Researcher: A tryptophan on one strand of the target lies against the binder's last helix. What are these two proteins?

The target, a DUF2004 domain-containing protein from Fusobacterium sp.: ITKEWVDFHLEELGEVIEEEGLLKECDKKLSLDRQVLSIIKLNRIGIYPEYEDYAIWDYILDDEISGEILVIVTDKNGEIVDITWES

The starting design, an 84-residue minibinder: RPYIEFSGKPLQEAIKTGDEKKIENALIDIFEEVAKRFPSSKKHLKNNKKLAKKIAEKAVEAHKKGKNPDLFIFFFQIEKYLNQ

The predicted pose of the binder on its target:
């Protein structure tokens, strides 16, 4: 899911990303996919205190450019149990 | 089903400072609020504070290496998902 989320941003929003210069400080030896992941921001943290899927970490590219959320789900030990894409 | 959400912004701002204690405290604030709103989760607070310290250490390590400290908590785990 992570690759699909990144590919969406490069394919649909690539021109805006270039115009805003979001990747200008990135290591150019990295693939574009990894450059995008290097700049994502933590927007929100959700806690389900009685679930094994304990914490939800919502990452975004930029709050002005994209409404697409990369969601990392962790257990109570901070281990990833799922990665999803929400709009 | 009990659920509570928090803005990522206070944690992001703490991470930008590179100060391990500020990052740890931002996470502890979250876990203490969870325990306050859901008293049955107070039994987890000690472990959550240990997790907060571990996360803060990883974020400072990423900050020193010039990597995205917001993502570093999960950086090695995220990389394996990219190679699918």
């Amino acid at each position: 899911i992570t690759k699909e989320w990144v590919d969406f941003h490069l394919e649909e929003l690539g021109e805006v990303i270039e115009e805003e210069g979001l990747l200008k400080e990135c290591d150019k030896k990295l693939s574009l996919d990894r450059q995008v992941l290097s700049i994502i921001k933590l927007n929100r943290i959700g806690i389900y205190p009685e679930y094994e899927d304990y914490a939800i970490w919502d990452y975004i590219l930029d709050d002005e450019i994209s409404g697409e959320i990369l969601v990392i789900v962790t257990d109570k030990n901070g281990e990833i149990v799922d990665i999803t894409w929400e709009s | 089903r009990p659920y509570i959400e928090f803005s990522g912004k206070p944690l992001q701002e703490a991470i930008k400072t590179g100060d391990e204690k500020k990052i740890e405290n931002a996470l502890i604030d979250i876990f203490e609020e969870v325990a306050k709103r859901f008293p049955s989760s107070k039994k987890h607070l000690k472990n959550n504070k240990k997790l907060a310290k571990k996360i803060a250490e990883k974020a400072v390590e990423a900050h020193k290496k010039g990597k995205n400290p917001d993502l570093f908590i999960f950086f090695f785990q995220i990389e394996k998902y990219l190679n699918q």

Modeller: All structures and binding effects here are computed, and none is measured. The tryptophan is the target's Trp57. The binder's Phe74 rests on it and on nearby Tyr59 and Ile72, while a short binder strand pairs with the target's strand at Ile45 and Ile47. Each mutant is built on, and compared with, the best design so far, called the reference.

Researcher: What does P2M do in the binder's opening loop?

Modeller: It is predicted to bind better and becomes the reference. Proline lies against the target's Pro49 and Glu50, whereas methionine only grazes the stretch from Ile47 to Tyr51. The contacts don't explain the gain, though a more flexible loop may contribute.

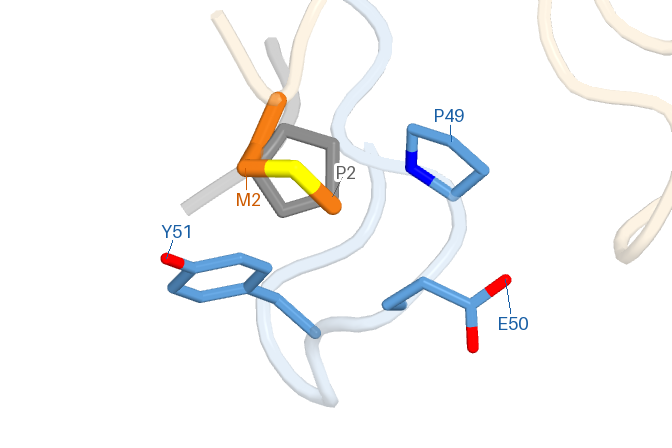
P2M beside the target's Pro49, Glu50 and Tyr51, with the old side chain gray, the new one orange and target residues blue. Only one of the repeated predictions is pictured each time, with dashes for its possible hydrogen bonds; a bond that most other predictions lack is treated as absent in the text.

Researcher: What about E5D in the strand, with L51F in the third helix?

Modeller: Predicted affinity is lower, so both are dropped. The shorter aspartate keeps the salt bridge to the target's Arg44. Phenylalanine retains leucine's contacts with the target's Asn77 and Gly78 and also reaches Trp57. Neither shows an obvious defect, and their effects can't be separated.

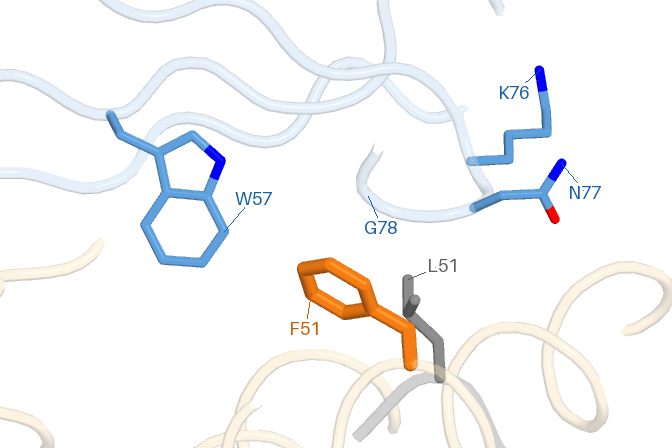
L51F with the target's Trp57, Lys76, Asn77 and Gly78.

Researcher: And F6E, also in the strand?

Modeller: It is predicted to be harmful. The backbone still hydrogen-bonds to the target's Ile45, but the ring's contact with Ile47 is gone. A charged carboxylate is probably a poor partner for that hydrophobic side chain.

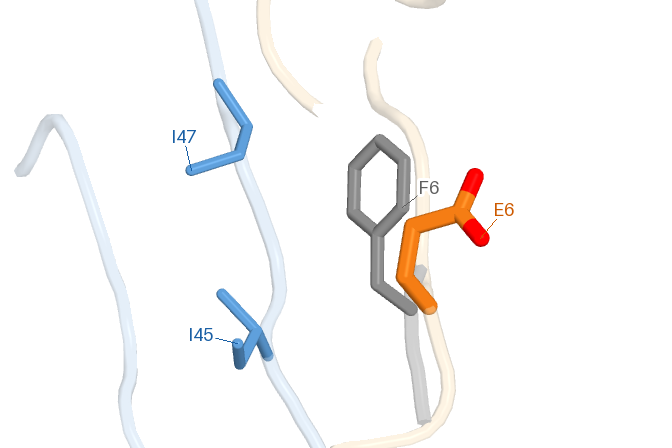
F6E with the target's Ile45 and Ile47.

Researcher: Suppose F6E comes with L71T in the last helix.

Modeller: That mutant is far less likely to bind, by the model. Neither new residue holds a steady contact, so both the strand bond at the target's Ile45 and leucine's packing against Leu37 and Ile40 disappear. Since F6E alone costs less, the small, polar threonine appears to compound the damage.

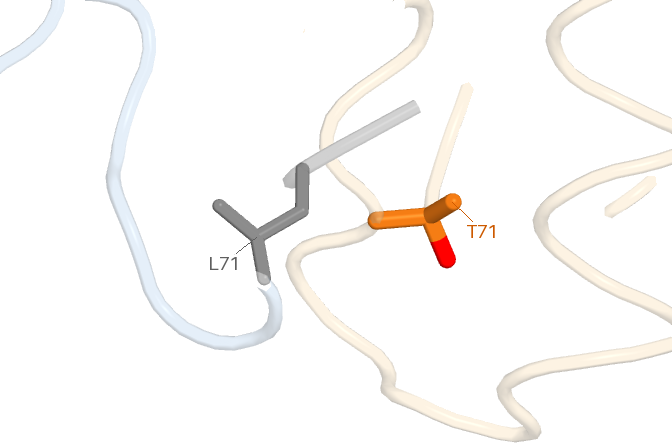
L71T, with the old binder laid onto the new pose and no target residue close enough to draw.

Researcher: How does N68M, just before the last helix, fare with Q77Y inside it?

Modeller: The pair is predicted to be tolerated, with no real gain, and the reference stays. Methionine touches the target's Ser38 but lacks asparagine's hydrogen bond to its backbone. Tyrosine gives up glutamine's bond to the target's Ile80 backbone, bonds to Thr2 instead, and packs against Thr2, Ile80 and Ile83. Gains and losses may cancel.

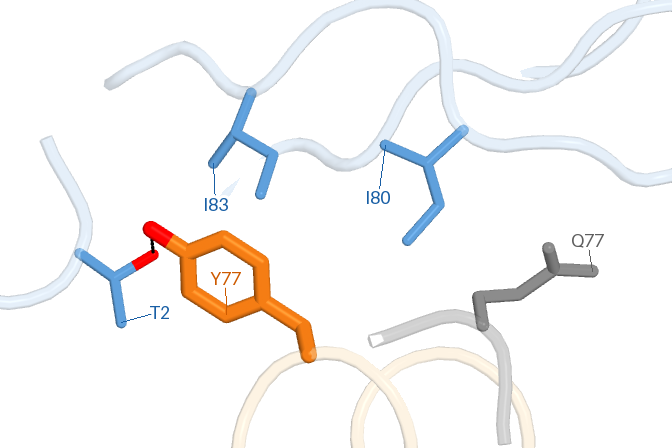
Q77Y with the target's Thr2, Ile80 and Ile83, the old binder laid onto the new pose.

Researcher: What of Y3H in the opening loop, plus G8A in the first helix?

Modeller: Together they are predicted to be advantageous, and both enter the reference. Histidine sits against the target's Tyr48 as tyrosine does. Alanine keeps glycine's backbone bond to the target's Asn43 and adds packing on Leu42 and Asn43. Its methyl group could fill a gap and steady the helix, but neither substitution can take the credit alone.

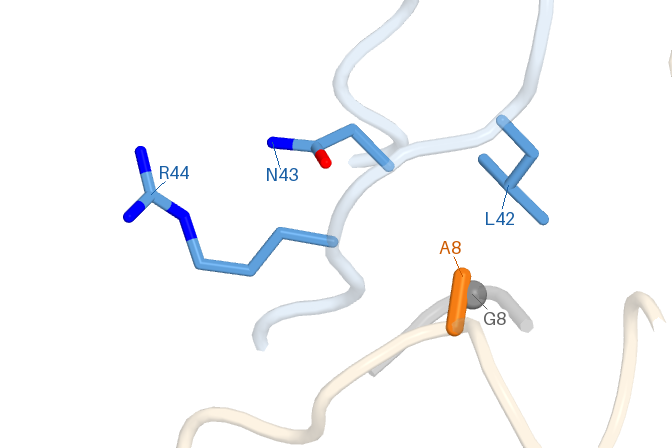
G8A with the target's Leu42, Asn43 and Arg44.

Researcher: And changing that histidine with H3R?

Modeller: The mutant is predicted to bind worse. Arginine keeps the contact with the target's Tyr48 and even adds a hydrogen bond, but it brings a positive charge close to the target's Arg44. Repulsion, which tyrosine and a largely neutral histidine avoid, may outweigh the new bond.

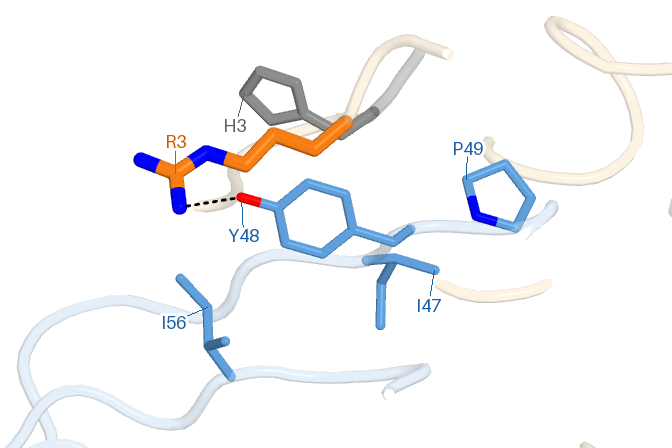
H3R with the target's Ile47, Tyr48, Pro49 and Ile56.

Researcher: What does Q12R do in the first helix?

Modeller: Predicted affinity is higher, making this the reference. Arginine, like glutamine, hydrogen-bonds to the backbone of the target's Leu42. Elsewhere, the binder's Lys54 gains a salt bridge to the target's Glu79, and the binder's Ile78 meets the target's Leu37. Positive charge may suit this acidic target overall, although the local contact doesn't account for the difference.

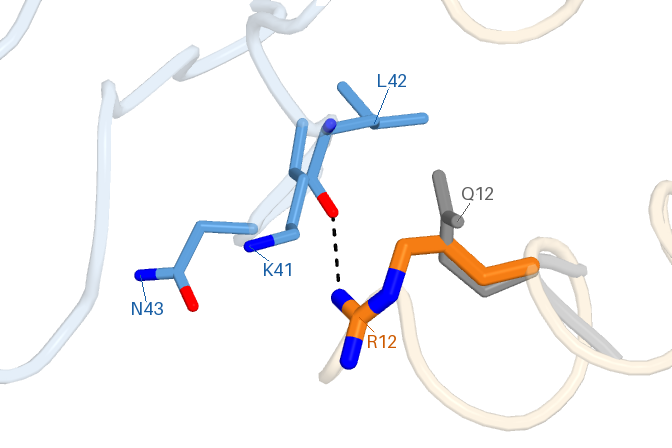
Q12R with the target's Lys41, Leu42 and Asn43.

Researcher: How about M2P, restoring proline, with N48L in the third helix?

Modeller: The combination is predicted to be damaging. Proline rests on the target's Tyr51, which methionine only brushes, and leucine replaces asparagine's hydrogen bond to the target's Tyr54 with plain packing. Proline's earlier showing makes it a suspect, but the lost bond could matter too.

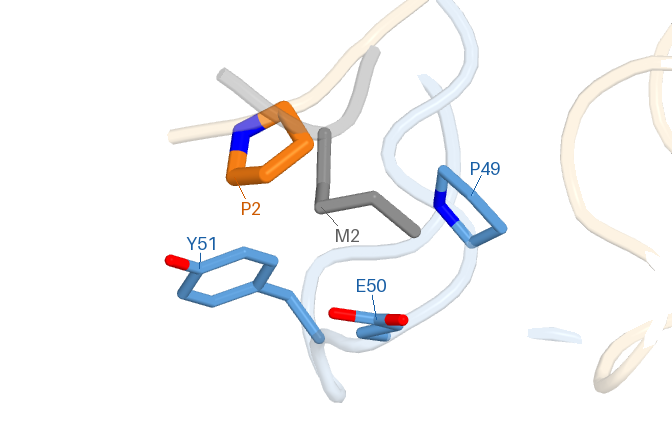
M2P with the target's Pro49, Glu50 and Tyr51.

Researcher: And R1V, at the binder's tip?

Modeller: It is less likely to bind, by the model. Neither arginine nor valine holds a steady contact with the target, so the contacts offer no explanation. Weaker long-range attraction to an acidic protein is one possibility.

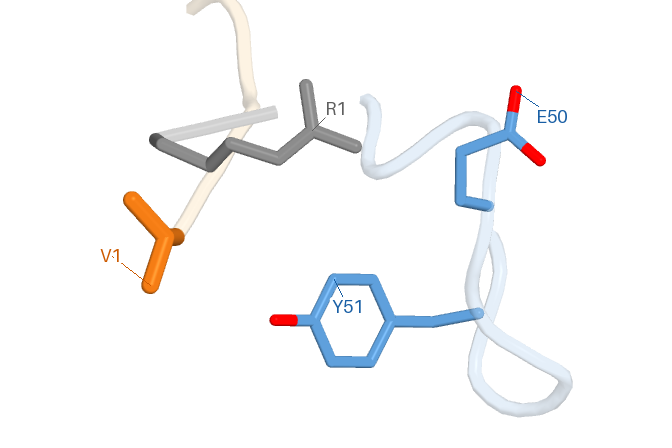
R1V near the target's Glu50 and Tyr51.

Researcher: What happens with N68D?

Modeller: This substitution is predicted to be harmful. Asparagine hydrogen-bonds to the target's backbone at Leu37, Ser38 and Ile40, while aspartate merely touches Ser38. An amide can donate hydrogen bonds to backbone carbonyls, whereas a carboxylate cannot and may repel them. That could be why methionine, also no donor but uncharged, is tolerated alongside Q77Y.

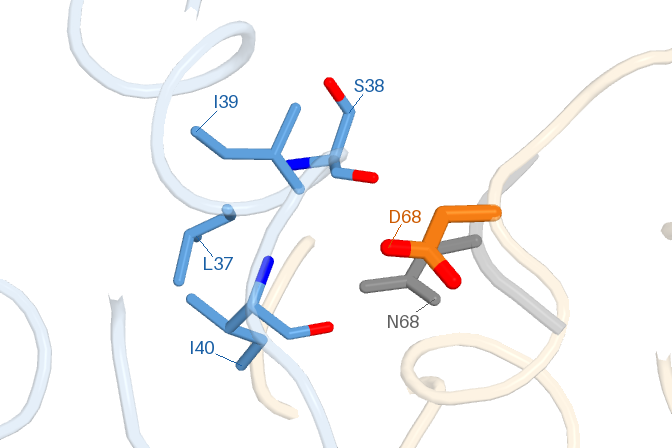
N68D with the target's Leu37, Ser38, Ile39 and Ile40.

Researcher: And S7D, at the end of the binder's strand?

Modeller: It is predicted to be harmless but no improvement, so serine stays. Both side chains only skim the target's Asn43, which suggests that the interface asks little of this position.

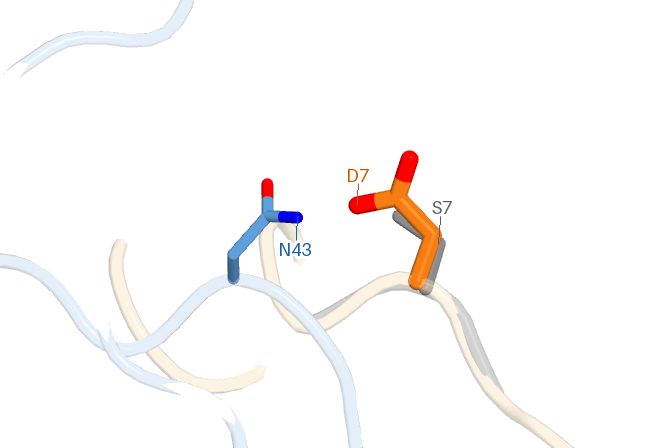
S7D beside the target's Asn43.

Researcher: What about R12P with E79D, in the binder's last helix?

Modeller: Predicted affinity is much lower. Proline loses arginine's hydrogen bond to the target's Leu42 backbone and may also distort the first helix. Aspartate forms a salt bridge with the target's Arg34, which glutamate scarcely reaches in the reference. Proline is the likelier culprit, though this mutant doesn't isolate it.

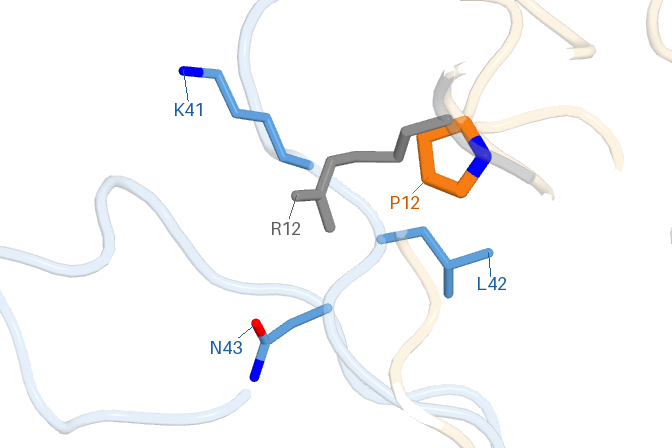
R12P with the target's Lys41, Leu42 and Asn43.

Researcher: And A8P?

Modeller: It is predicted to bind worse. Proline packs on the target's Leu42 and Asn43 as alanine does, but it has no backbone NH, and the bond to Asn43 that glycine and alanine both make is lost. The binder's Arg12 also loses its bond to Leu42. Packing alone seems insufficient here.

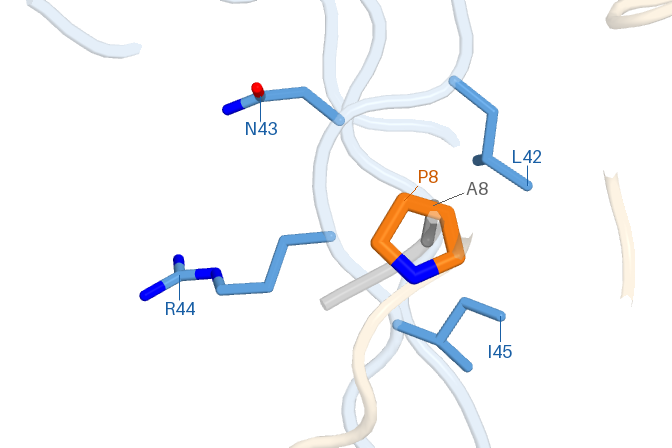
A8P with the target's Leu42, Asn43, Arg44 and Ile45.

Researcher: How does R12M fare?

Modeller: By the model, it is far less likely to bind. Methionine lies against the target's Lys41 and Leu42, but its side chain can't donate a hydrogen bond to the Leu42 backbone. Glutamine and arginine make that bond, while methionine and proline don't, which points to a need for a donor.

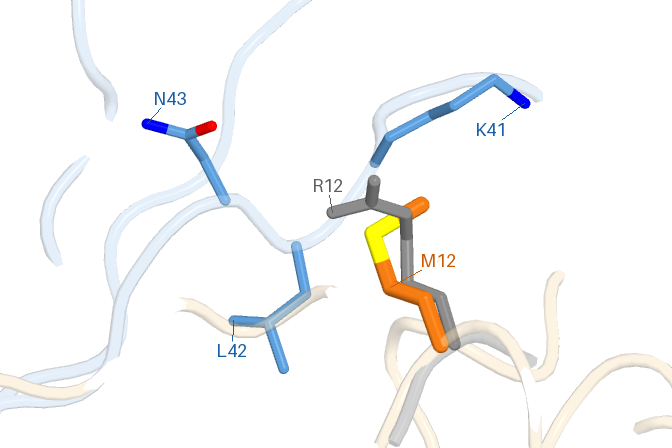
R12M with the target's Lys41, Leu42 and Asn43.

Researcher: What about F74M, in the last helix?

Modeller: Predicted affinity is about the same, and phenylalanine stays. The ring touches the target's Trp57, Tyr59, Ile72, Thr74 and Ile80, while methionine reaches just Thr2 and Ile72. The binder's Ile73 picks up Trp57 and its Leu71 picks up Leu37, so neighbouring hydrophobic residues may compensate.

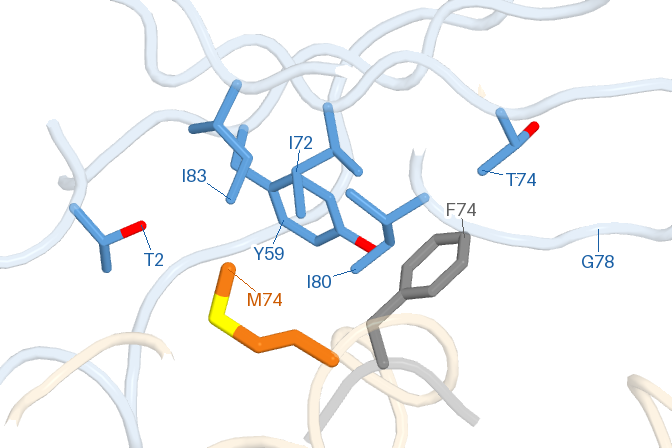
F74M with the target's Thr2, Tyr59, Ile72, Thr74, Gly78, Ile80 and Ile83.

Researcher: And D70A, in the same helix?

Modeller: It is predicted to be helpful and is carried forward. Aspartate's hydrogen bonds to the target's Leu42 and Tyr59 give way to alanine packing on Lys41. The binder's Leu71 now meets the target's Leu37 and Ser38, and Phe74 reaches Thr2, though the Lys54 salt bridge goes. Shielding a carboxylate from water may cost more than its bonds repay, and a smaller residue may let the helix settle differently.

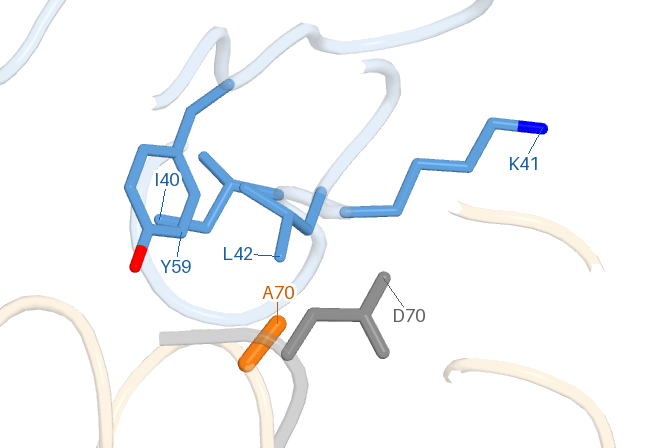
D70A with the target's Ile40, Lys41, Leu42 and Tyr59.

Researcher: What does E5T do?

Modeller: The mutant is predicted to bind worse. Threonine still touches the target's Arg44 but can't form glutamate's salt bridge. Although threonine generally suits strands, the charge pairing appears to matter more here.

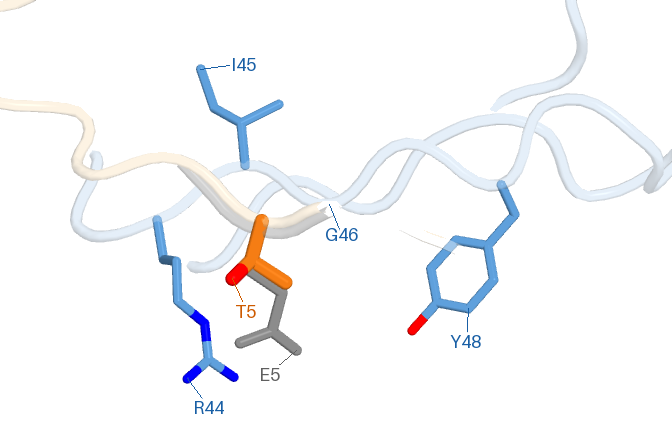
E5T with the target's Arg44, Ile45, Gly46 and Tyr48.

Researcher: Which design comes out best overall?

Modeller: The one carrying P2M, Y3H, G8A, Q12R and D70A. It is predicted to bind far better than the start, and its modelled interface is confident.

Its sequence: RMHIEFSAKPLREAIKTGDEKKIENALIDIFEEVAKRFPSSKKHLKNNKKLAKKIAEKAVEAHKKGKNPALFIFFFQIEKYLNQ

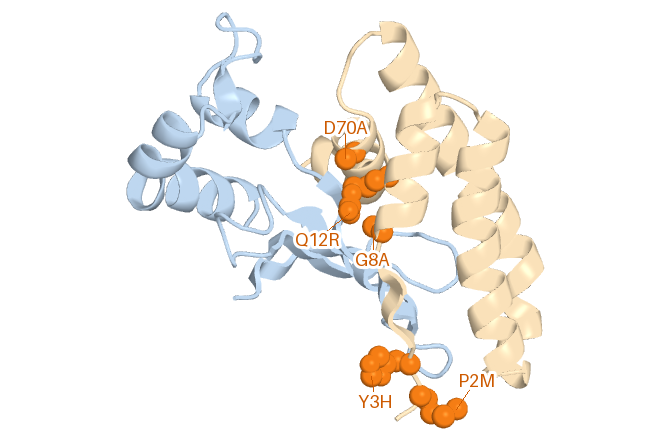
The final complex, with the target pale blue, the binder pale orange and side chains that differ from the start as orange spheres.

Researcher: So what does this target want from a binder?

Modeller: The predictions favor backbone pairing from binder positions 4, 6 and 8 to the target's Ile47, Ile45 and Asn43. Around that, they favor glutamate at binder position 5 facing Arg44, a hydrophobic ring at 6 against Ile47, and a small residue with a free backbone NH at 8. Position 12 does best with a long hydrogen-bond donor, preferably arginine, for the target's Leu42 backbone.

At the binder's last helix, they favor asparagine over aspartate at 68, alanine at 70, leucine at 71, and a sizeable hydrophobic residue at 74, not necessarily aromatic, against the target's Ile72. Methionine at binder position 2 and arginine at 1 are also preferred, for reasons the contacts leave open.

The predictions argue against proline at binder position 8 and probably 12, positive charge at 3 near the target's Arg44, carboxylates at 6, 68 or 70, and trading the hydrogen bond at 12 for hydrophobic contact alone.